A phenylalanine on a helix, with a methionine right beside it, is the landmark of this site on an SCP-2 sterol transfer family protein from unclassified bacteria. The binder is a 114-residue nanobody, numbered sequentially along its chain rather than by an antibody scheme. Every gain, loss and unchanged result below is a computed estimate rather than a measurement, and so are the structures.

The target sequence, which may be one domain of the protein: MAVTCAEIFARMPEQFDAEVAGDWDAKVAYKIEGEGGGNWAMTVSNGSCSVAQGEVDDATATIITDCETWVGIAEGSVEPTTAFMTGKIRIEGNMADVMKAQKVIKRADA

The starting nanobody: DVQLQESGGGLVQAGGSLRLSCAASGSTNNIIALGWWRQAPGKEREFVARIALFGPTTLADSVKGRFTISIDSAENTLALQMNRLKPEDTAVYYCFAQTSRSYWGQGTQVTVSS

Folding the sequences together gives this model.
Amino acid sequence: MAVTCAEIFARMPEQFDAEVAGDWDAKVAYKIEGEGGGNWAMTVSNGSCSVAQGEVDDATATIITDCETWVGIAEGSVEPTTAFMTGKIRIEGNMADVMKAQKVIKRADA
Amino acid sequence: DVQLQESGGGLVQAGGSLRLSCAASGSTNNIIALGWWRQAPGKEREFVARIALFGPTTLADSVKGRFTISIDSAENTLALQMNRLKPEDTAVYYCFAQTSRSYWGQGTQVTVSS
Repeated sequence: MAVTCAEIFARMPEQFDAEVAGDWDAKVAYKIEGEGGGNWAMTVSNGSCSVAQGEVDDATATIITDCETWVGIAEGSVEPTTAFMTGKIRIEGNMADVMKAQKVIKRADA
Repeated sequence: DVQLQESGGGLVQAGGSLRLSCAASGSTNNIIALGWWRQAPGKEREFVARIALFGPTTLADSVKGRFTISIDSAENTLALQMNRLKPEDTAVYYCFAQTSRSYWGQGTQVTVSS
């Protein structure tokens, strides 16, 4: 069975690396377009990570993509730099927070 | 276009520390990687450290364990913490940003005296 976007977001807190996060606090929004998509927000606070479904108005950065692309990245069939360079991933707001968000979530794909 | 401005270079004794900073401005939402390169007199420019939007943070073998690259999200700057500096670390240090094109700062001189 294929992994869904919702499953990817539900597993994010399990992949959180508090040591890498240190004292970084942020909220990053994810807008996932297309079938199976939706809105999620990752909140990092006091060395803890939670992910909630829904729109938020207090995120410092937003990652925008579609569900097919996001699942492909998680499964290794889509190279994320290429997806970004071809416009399949877009970023709004604080780029430093997006880069940090990508570092604090340990990928379990090895 | 991305504009990069380095700061924090200077003269330091061997064994000492320096922290370099790089401020990025312009079209920064397209950046896929930020990093540091250096060029010593008479040598080719060499890689020091890179932090990528996707993928791992990497450091050159010659600086692993001594240098740390980080992003300061409050100040929106790239930093290079350089500890246990050696005379062979003497170089001009360049901030580097990658989008579809490569962008470089003007460089900041780091001089490590024995």

At the start, I32 in the binder's CDR1 lies against target T81, F84 and M85. From CDR2, L53 meets target F84, I91 and M99, while F54 meets target P80, F84, I89 and Q102. The CDR2 backbone hydrogen-bonds to target K103, and framework residues I71 and S73 reach target A96 and D97 respectively. Each trial is built on and compared with the best design so far, which I call the reference.

Trial 1 makes I32V, and the substitution is predicted to be damaging. Valine is just one carbon smaller than the isoleucine that covers target T81, F84 and M85, yet the variant cannot be placed reliably on the target. Poorer coverage of that patch is a plausible cause, though there are no new contacts to check it against.

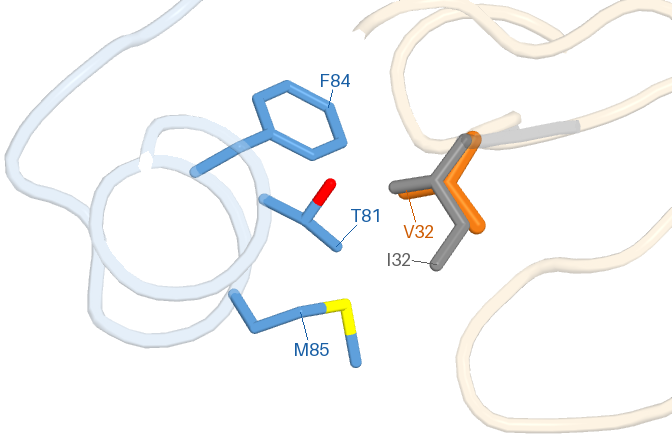
Binder I32V beside target T81, F84 and M85, with the old side chain in gray, the new one in orange and target residues in blue. The close-ups each come from a single predicted structure, whose polar contacts are dashed; a bond that most other predictions lack is treated as absent in the text.

Trial 2 introduces T57W in CDR2, and the modelled interface improves greatly. Threonine only grazes target K103, whereas tryptophan rests against both M99 and K103. A broad ring suits the flexible methionine and the hydrocarbon stem of a lysine, which probably explains much of the gain. The framework also engages further: binder I71 packs against target K100 and makes a backbone hydrogen bond to it, and binder S73 makes one to target N94. This design becomes the reference.

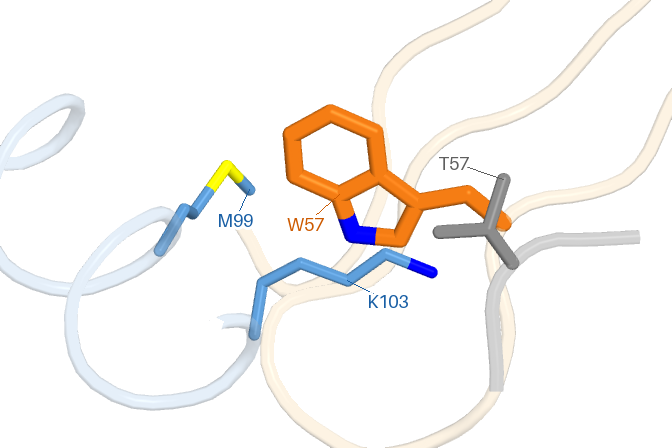
Binder T57W with target M99 and K103.

Trial 3 pairs I32Y with S100K and is predicted to bind better. In the reference, binder I32 contacts target F84 and M85, and tyrosine extends this to T81. In CDR3, binder residue 100 only brushes target M85, whether it is serine or lysine. The contacts point toward the tyrosine, whose ring is a natural partner for a phenylalanine, but this trial cannot separate the two substitutions. Both are carried forward.

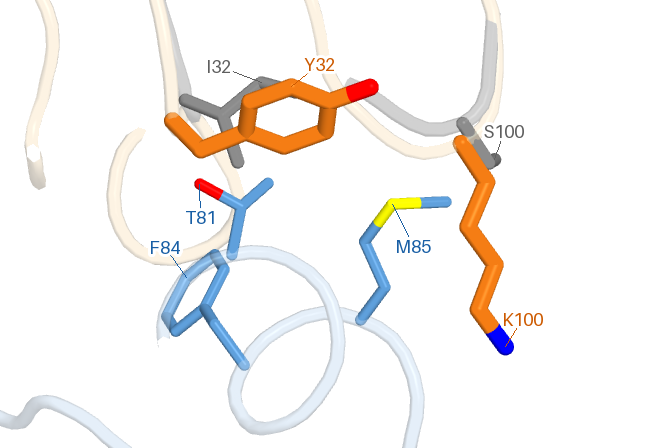
Binder I32Y and S100K near target T81, F84 and M85.

In trial 4, N29D in CDR1 is expected to hurt. The asparagine has glancing contacts with target F84, I91, E92, G93 and M95, of which aspartate retains only F84 and M95. Binder S73 also loses its packing against target A96. The two side chains have almost the same shape, so I suspect charge: a carboxylate would be an awkward neighbor for target E92. The reference keeps its asparagine.

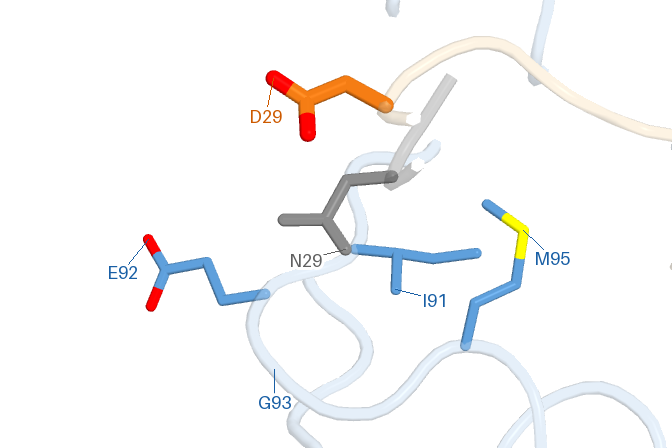
Binder N29D with target I91, E92, G93 and M95.

Trial 5 combines I31V, G55R and Q98R, a set predicted to be advantageous. Binder I31 merely skims target F84, M95 and M99, while the smaller valine settles against M95. Binder G55 has no consistent contact in the reference, but arginine forms a salt bridge with target E79 and lies against P80, using both its charged tip and its long stem. Binder residue 98 makes no lasting contact before or after.

CDR1 also gains hydrogen bonds to the target's main chain: binder N29 to target G93, and binder N30 to the strand residue I91, including a backbone-to-backbone bond. Against that, binder Y32 loses its packing on target M85, as does binder S73 on target A96. No single substitution can take the credit, and all three enter the reference.

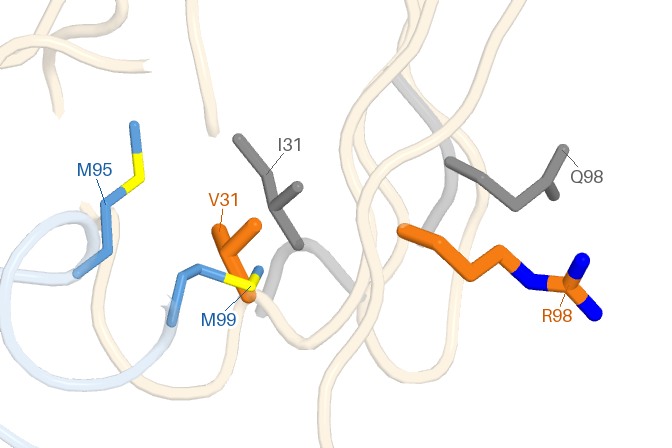
Binder I31V and Q98R, shown with target M95 and M99.

With Y32L in trial 6, the modelled interface deteriorates. Leucine keeps the tyrosine's contacts with target T81 and F84 and adds M85, and binder T28 picks up target M95. However, the hydrogen bonds from binder N29 and N30 to target G93 and I91 disappear. My reading is that the ring helps position the whole loop, and that extra local packing does not repay the lost bonds. Tyrosine stays.

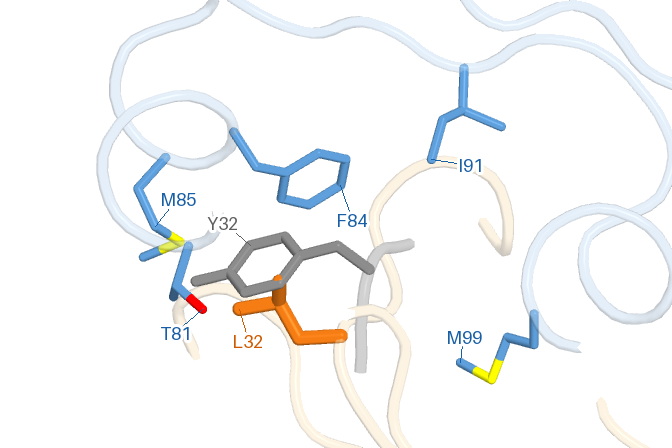
Binder Y32L among target T81, F84, M85, I91 and M99.

Trial 7, Y32T with T99D, is much less likely to bind, by the model. In the reference, binder Y32 covers target T81 and F84, and binder T99 lies at the fringe of target M85. The variant has no trustworthy bound arrangement. Losing the ring and putting a charge near a methionine could each contribute, and neither substitution is kept.

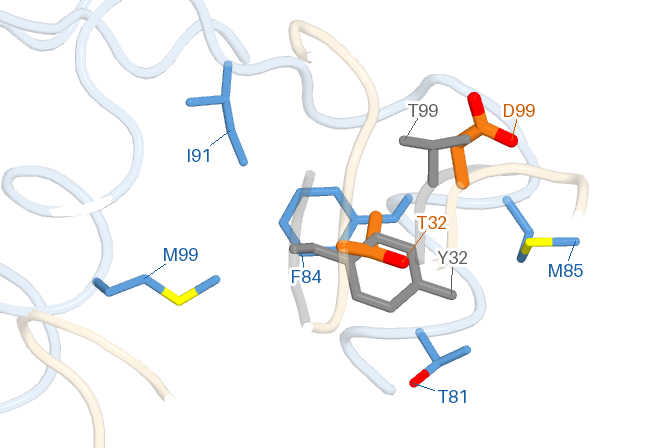
Binder Y32T and T99D laid onto the reference pose, with target T81, F84, M85, I91 and M99.

Trial 8 brings Y32D, I51L and R55L together and is predicted to bind far worse. Aspartate keeps target F84 but loses T81, leaving a charge against a nonpolar ring. Binder L51 only grazes target M99, where isoleucine packs properly. Binder L55 still meets target P80 but cannot form the salt bridge to E79. Also lost are the backbone hydrogen bond from binder I71 to target K100 and packing between the binder's own K100 and target M85. The damage cannot be apportioned, and the reference stands.

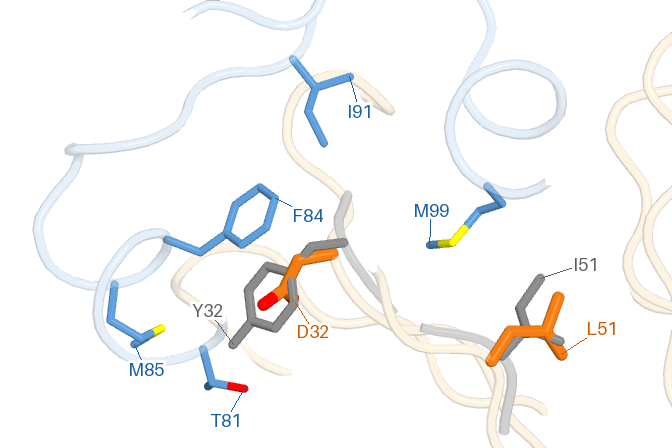
Binder Y32D and I51L with target T81, F84, M85, I91 and M99.

F54I, alone in trial 9, is predicted to be severely damaging. The phenylalanine occupies a largely hydrophobic pocket formed by target W70, I73, P80, F84, I89 and Q102. Isoleucine reaches only I73, P80 and F84. Being nonpolar is apparently not enough here, since a short, branched side chain lacks the reach and flat face of a ring. Binder F54 is retained.

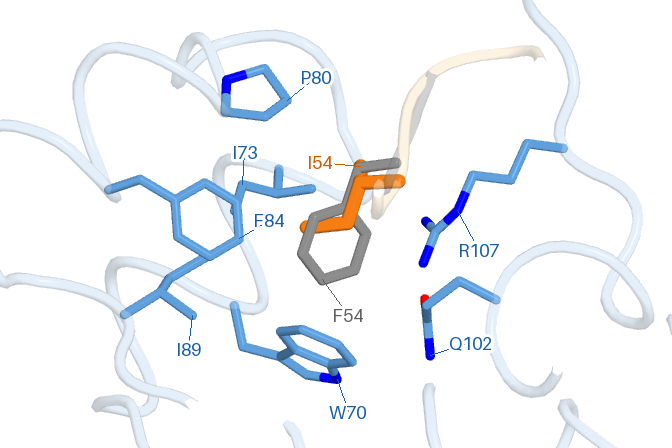
Binder F54I among target W70, I73, P80, F84, I89, Q102 and R107.

Trial 10 makes Y32V, which is expected to hurt a great deal. Valine holds on to target F84 but not T81. The effect spreads, as binder N30 loses its backbone-to-backbone bond with target I91 and binder F54 comes away from target F84. Valine thus fares worse than both isoleucine and tyrosine at this position, and leucine also falls short of tyrosine. That pattern suggests a need for bulk, preferably aromatic. The reference is unchanged.

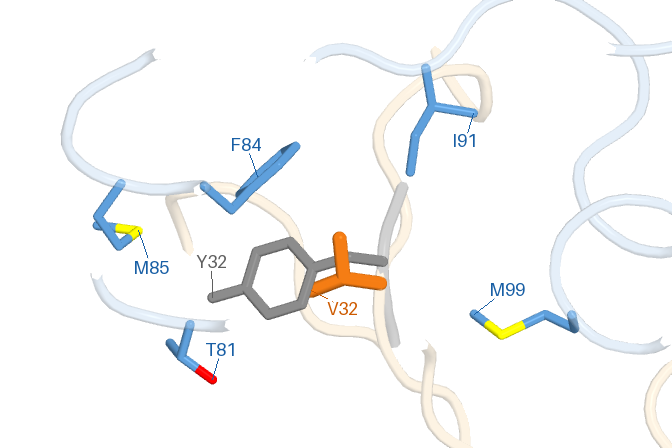
Binder Y32V beside target T81, F84, M85, I91 and M99.

Trial 11 combines A33M, A52Y and W57I, and the set is predicted to be tolerated, with essentially no net change. Both alanines only brush target M99. Binder M33 remains peripheral, but Y52 hydrogen-bonds to target E79 and T81 and rests on P80. Binder I57 keeps target K103 while giving up the tryptophan's contact with M99.

Elsewhere, binder T28, L34 and F54 gain packing on target M95, M99 and I63 respectively. Binder I51 loses target M99, and the framework loses its backbone hydrogen bonds to target K100 and N94. Gains and losses may be cancelling, so this does not show that each substitution is neutral by itself. None is carried forward.

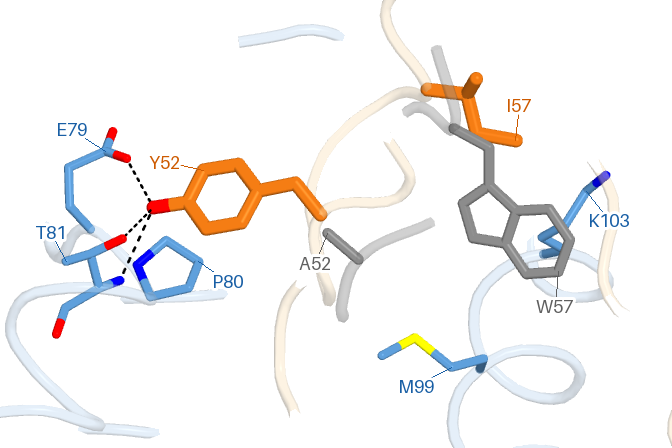
Binder A52Y and W57I with target E79, P80, T81, M99 and K103.

In trial 12, N30V makes the modelled interface deteriorate sharply. The asparagine lies against target R90 and hydrogen-bonds to the backbone of I91, whereas valine has no stable contact with the target. The bond from binder N29 to target G93 goes too, along with packing between binder N76 and target M95. Valine has no amide to offer, and its branching near the main chain may disfavor the loop shape needed to pair with the strand. The reference keeps N30.

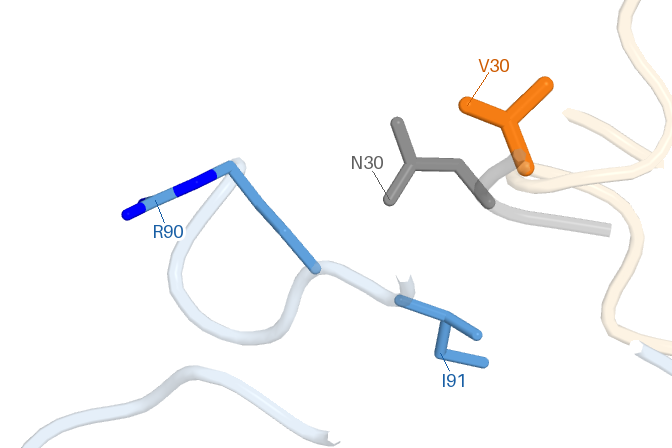
Binder N30V next to target R90 and I91.

Trial 13 makes L53V, and the design is more likely to bind, by the model. Leucine contacts target F84, I91, V98, M99 and Q102. Valine keeps all but I91, and binder L34 gains packing against target M99. The contacts alone do not clearly explain the improvement, though a smaller side chain may let its neighbors seat more closely. This variant becomes the reference.

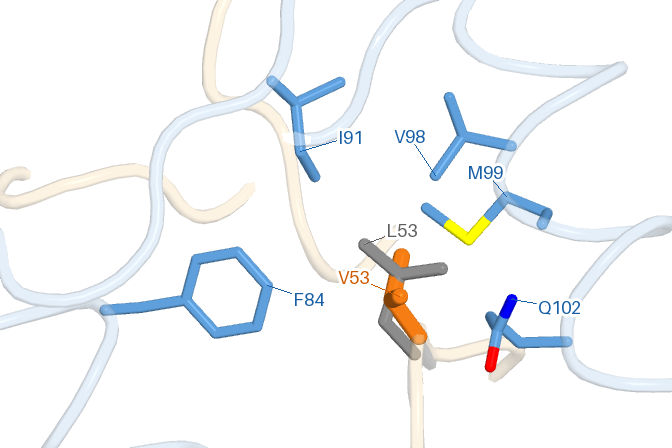
Binder L53V among target F84, I91, V98, M99 and Q102.

Trial 14 applies Y32Q, F54M and R55Q, which together are predicted to be very damaging. No dependable complex emerges, so only the old contacts offer clues. The variant removes the ring against target T81 and F84, the ring in the pocket lined by target W70, and the positive charge paired with target E79. Any of these losses could matter, and the set is dropped.

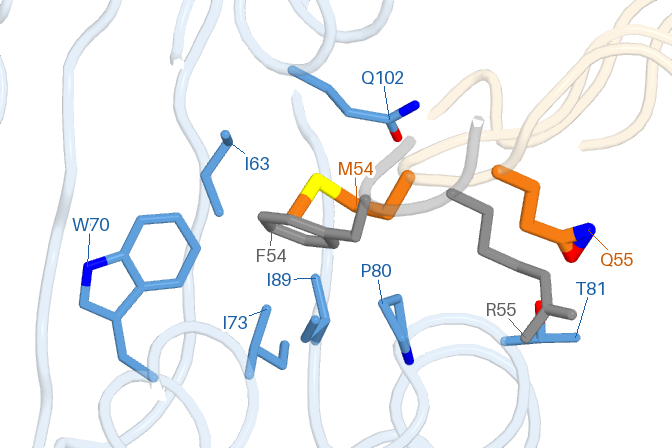
Binder F54M and R55Q with target I63, W70, I73, P80, T81, I89 and Q102.

With T28D, N30R and R98I, trial 15 is predicted to bind much worse. Again the model cannot settle on a placement. In the reference, binder T28 and R98 only skim target M95 and M85 respectively, while binder N30 is closely engaged with target R90 and I91. The result for N30V makes the missing asparagine the leading suspect, but it is not isolated here. The reference stands.

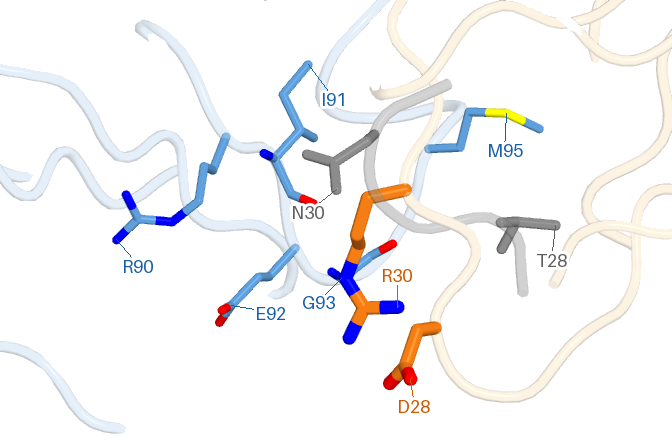
Binder N30R and T28D near target R90, I91, E92, G93 and M95.

Trial 16 restores a starting residue through W57T, and this is expected to hurt. Threonine hydrogen-bonds to target K103, binder I51 and R55 also engage that lysine, and binder S73 packs against target A96. Yet the tryptophan's packing across target M99 and K103 is gone, as is the backbone bond from binder I71 to target K100. In line with trial 2, broad coverage seems worth more here than the replacement contacts. Tryptophan stays.

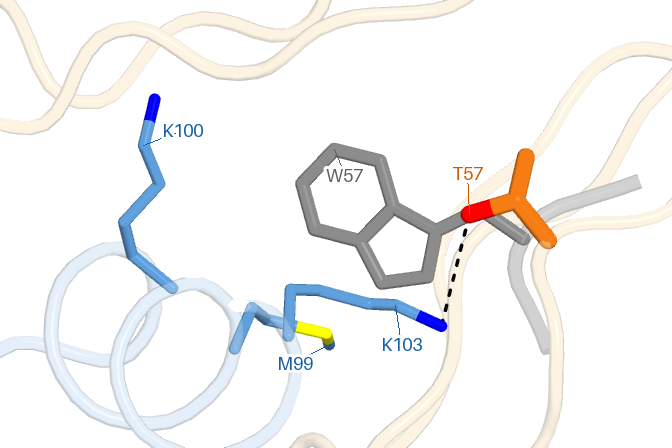
Binder W57T beside target M99, K100 and K103.

Trial 17 pairs V31N with A33G, leaving a design far less likely to bind, by the model. In the reference, binder V31 rests on target M95 and binder A33 lightly touches target M99. The variant yields no reliable pose. A polar amide may suit the methionine poorly, and glycine may loosen CDR1, but the two effects cannot be told apart. Neither is adopted.

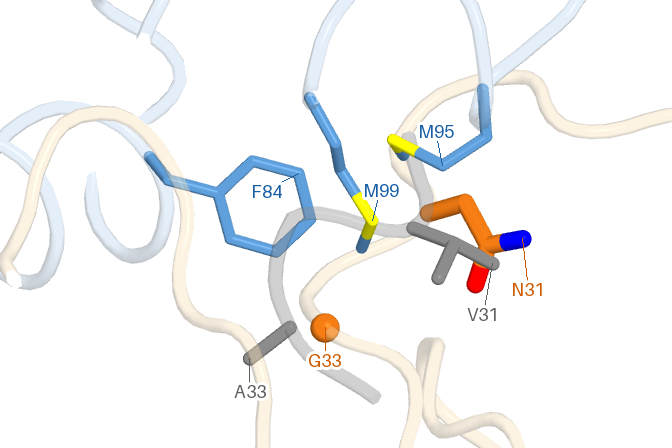
Binder V31N and A33G with target F84, M95 and M99.

The best design overall is the one from trial 13, carrying I31V, I32Y, L53V, G55R, T57W, Q98R and S100K. It is predicted to bind far better than the starting nanobody, and its interface is modelled with confidence.

Its sequence: DVQLQESGGGLVQAGGSLRLSCAASGSTNNVYALGWWRQAPGKEREFVARIAVFRPWTLADSVKGRFTISIDSAENTLALQMNRLKPEDTAVYYCFARTKRSYWGQGTQVTVSS

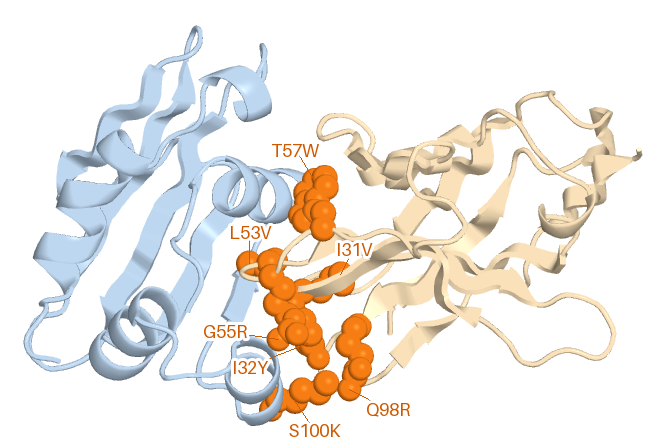
The whole final complex, with the target in pale blue, the binder in pale orange and side chains that differ from the start as orange spheres.

For this target, the predictions favor aromatic side chains at three binder positions: F54 in the pocket lined by target W70, I73 and I89, Y32 against target T81 and F84, and W57 across target M99 and K103. Between them, compact nonpolar residues fit well. Valine is preferred to leucine at binder position 53, and binder V31, L34 and I51 cover the patch formed by target M95 and M99.

Around that core, the predictions favor asparagine at binder positions 29 and 30, bonded to the target backbone at G93 and I91. Binder R55 supplies a positive partner for target E79, although its benefit is never tested alone, and neither is that of the CDR3 substitutions. What the models advise avoiding is a smaller replacement for any of the three rings, a negative charge at binder position 29, and changes that pull CDR1 off the target's strand, even when they add packing elsewhere.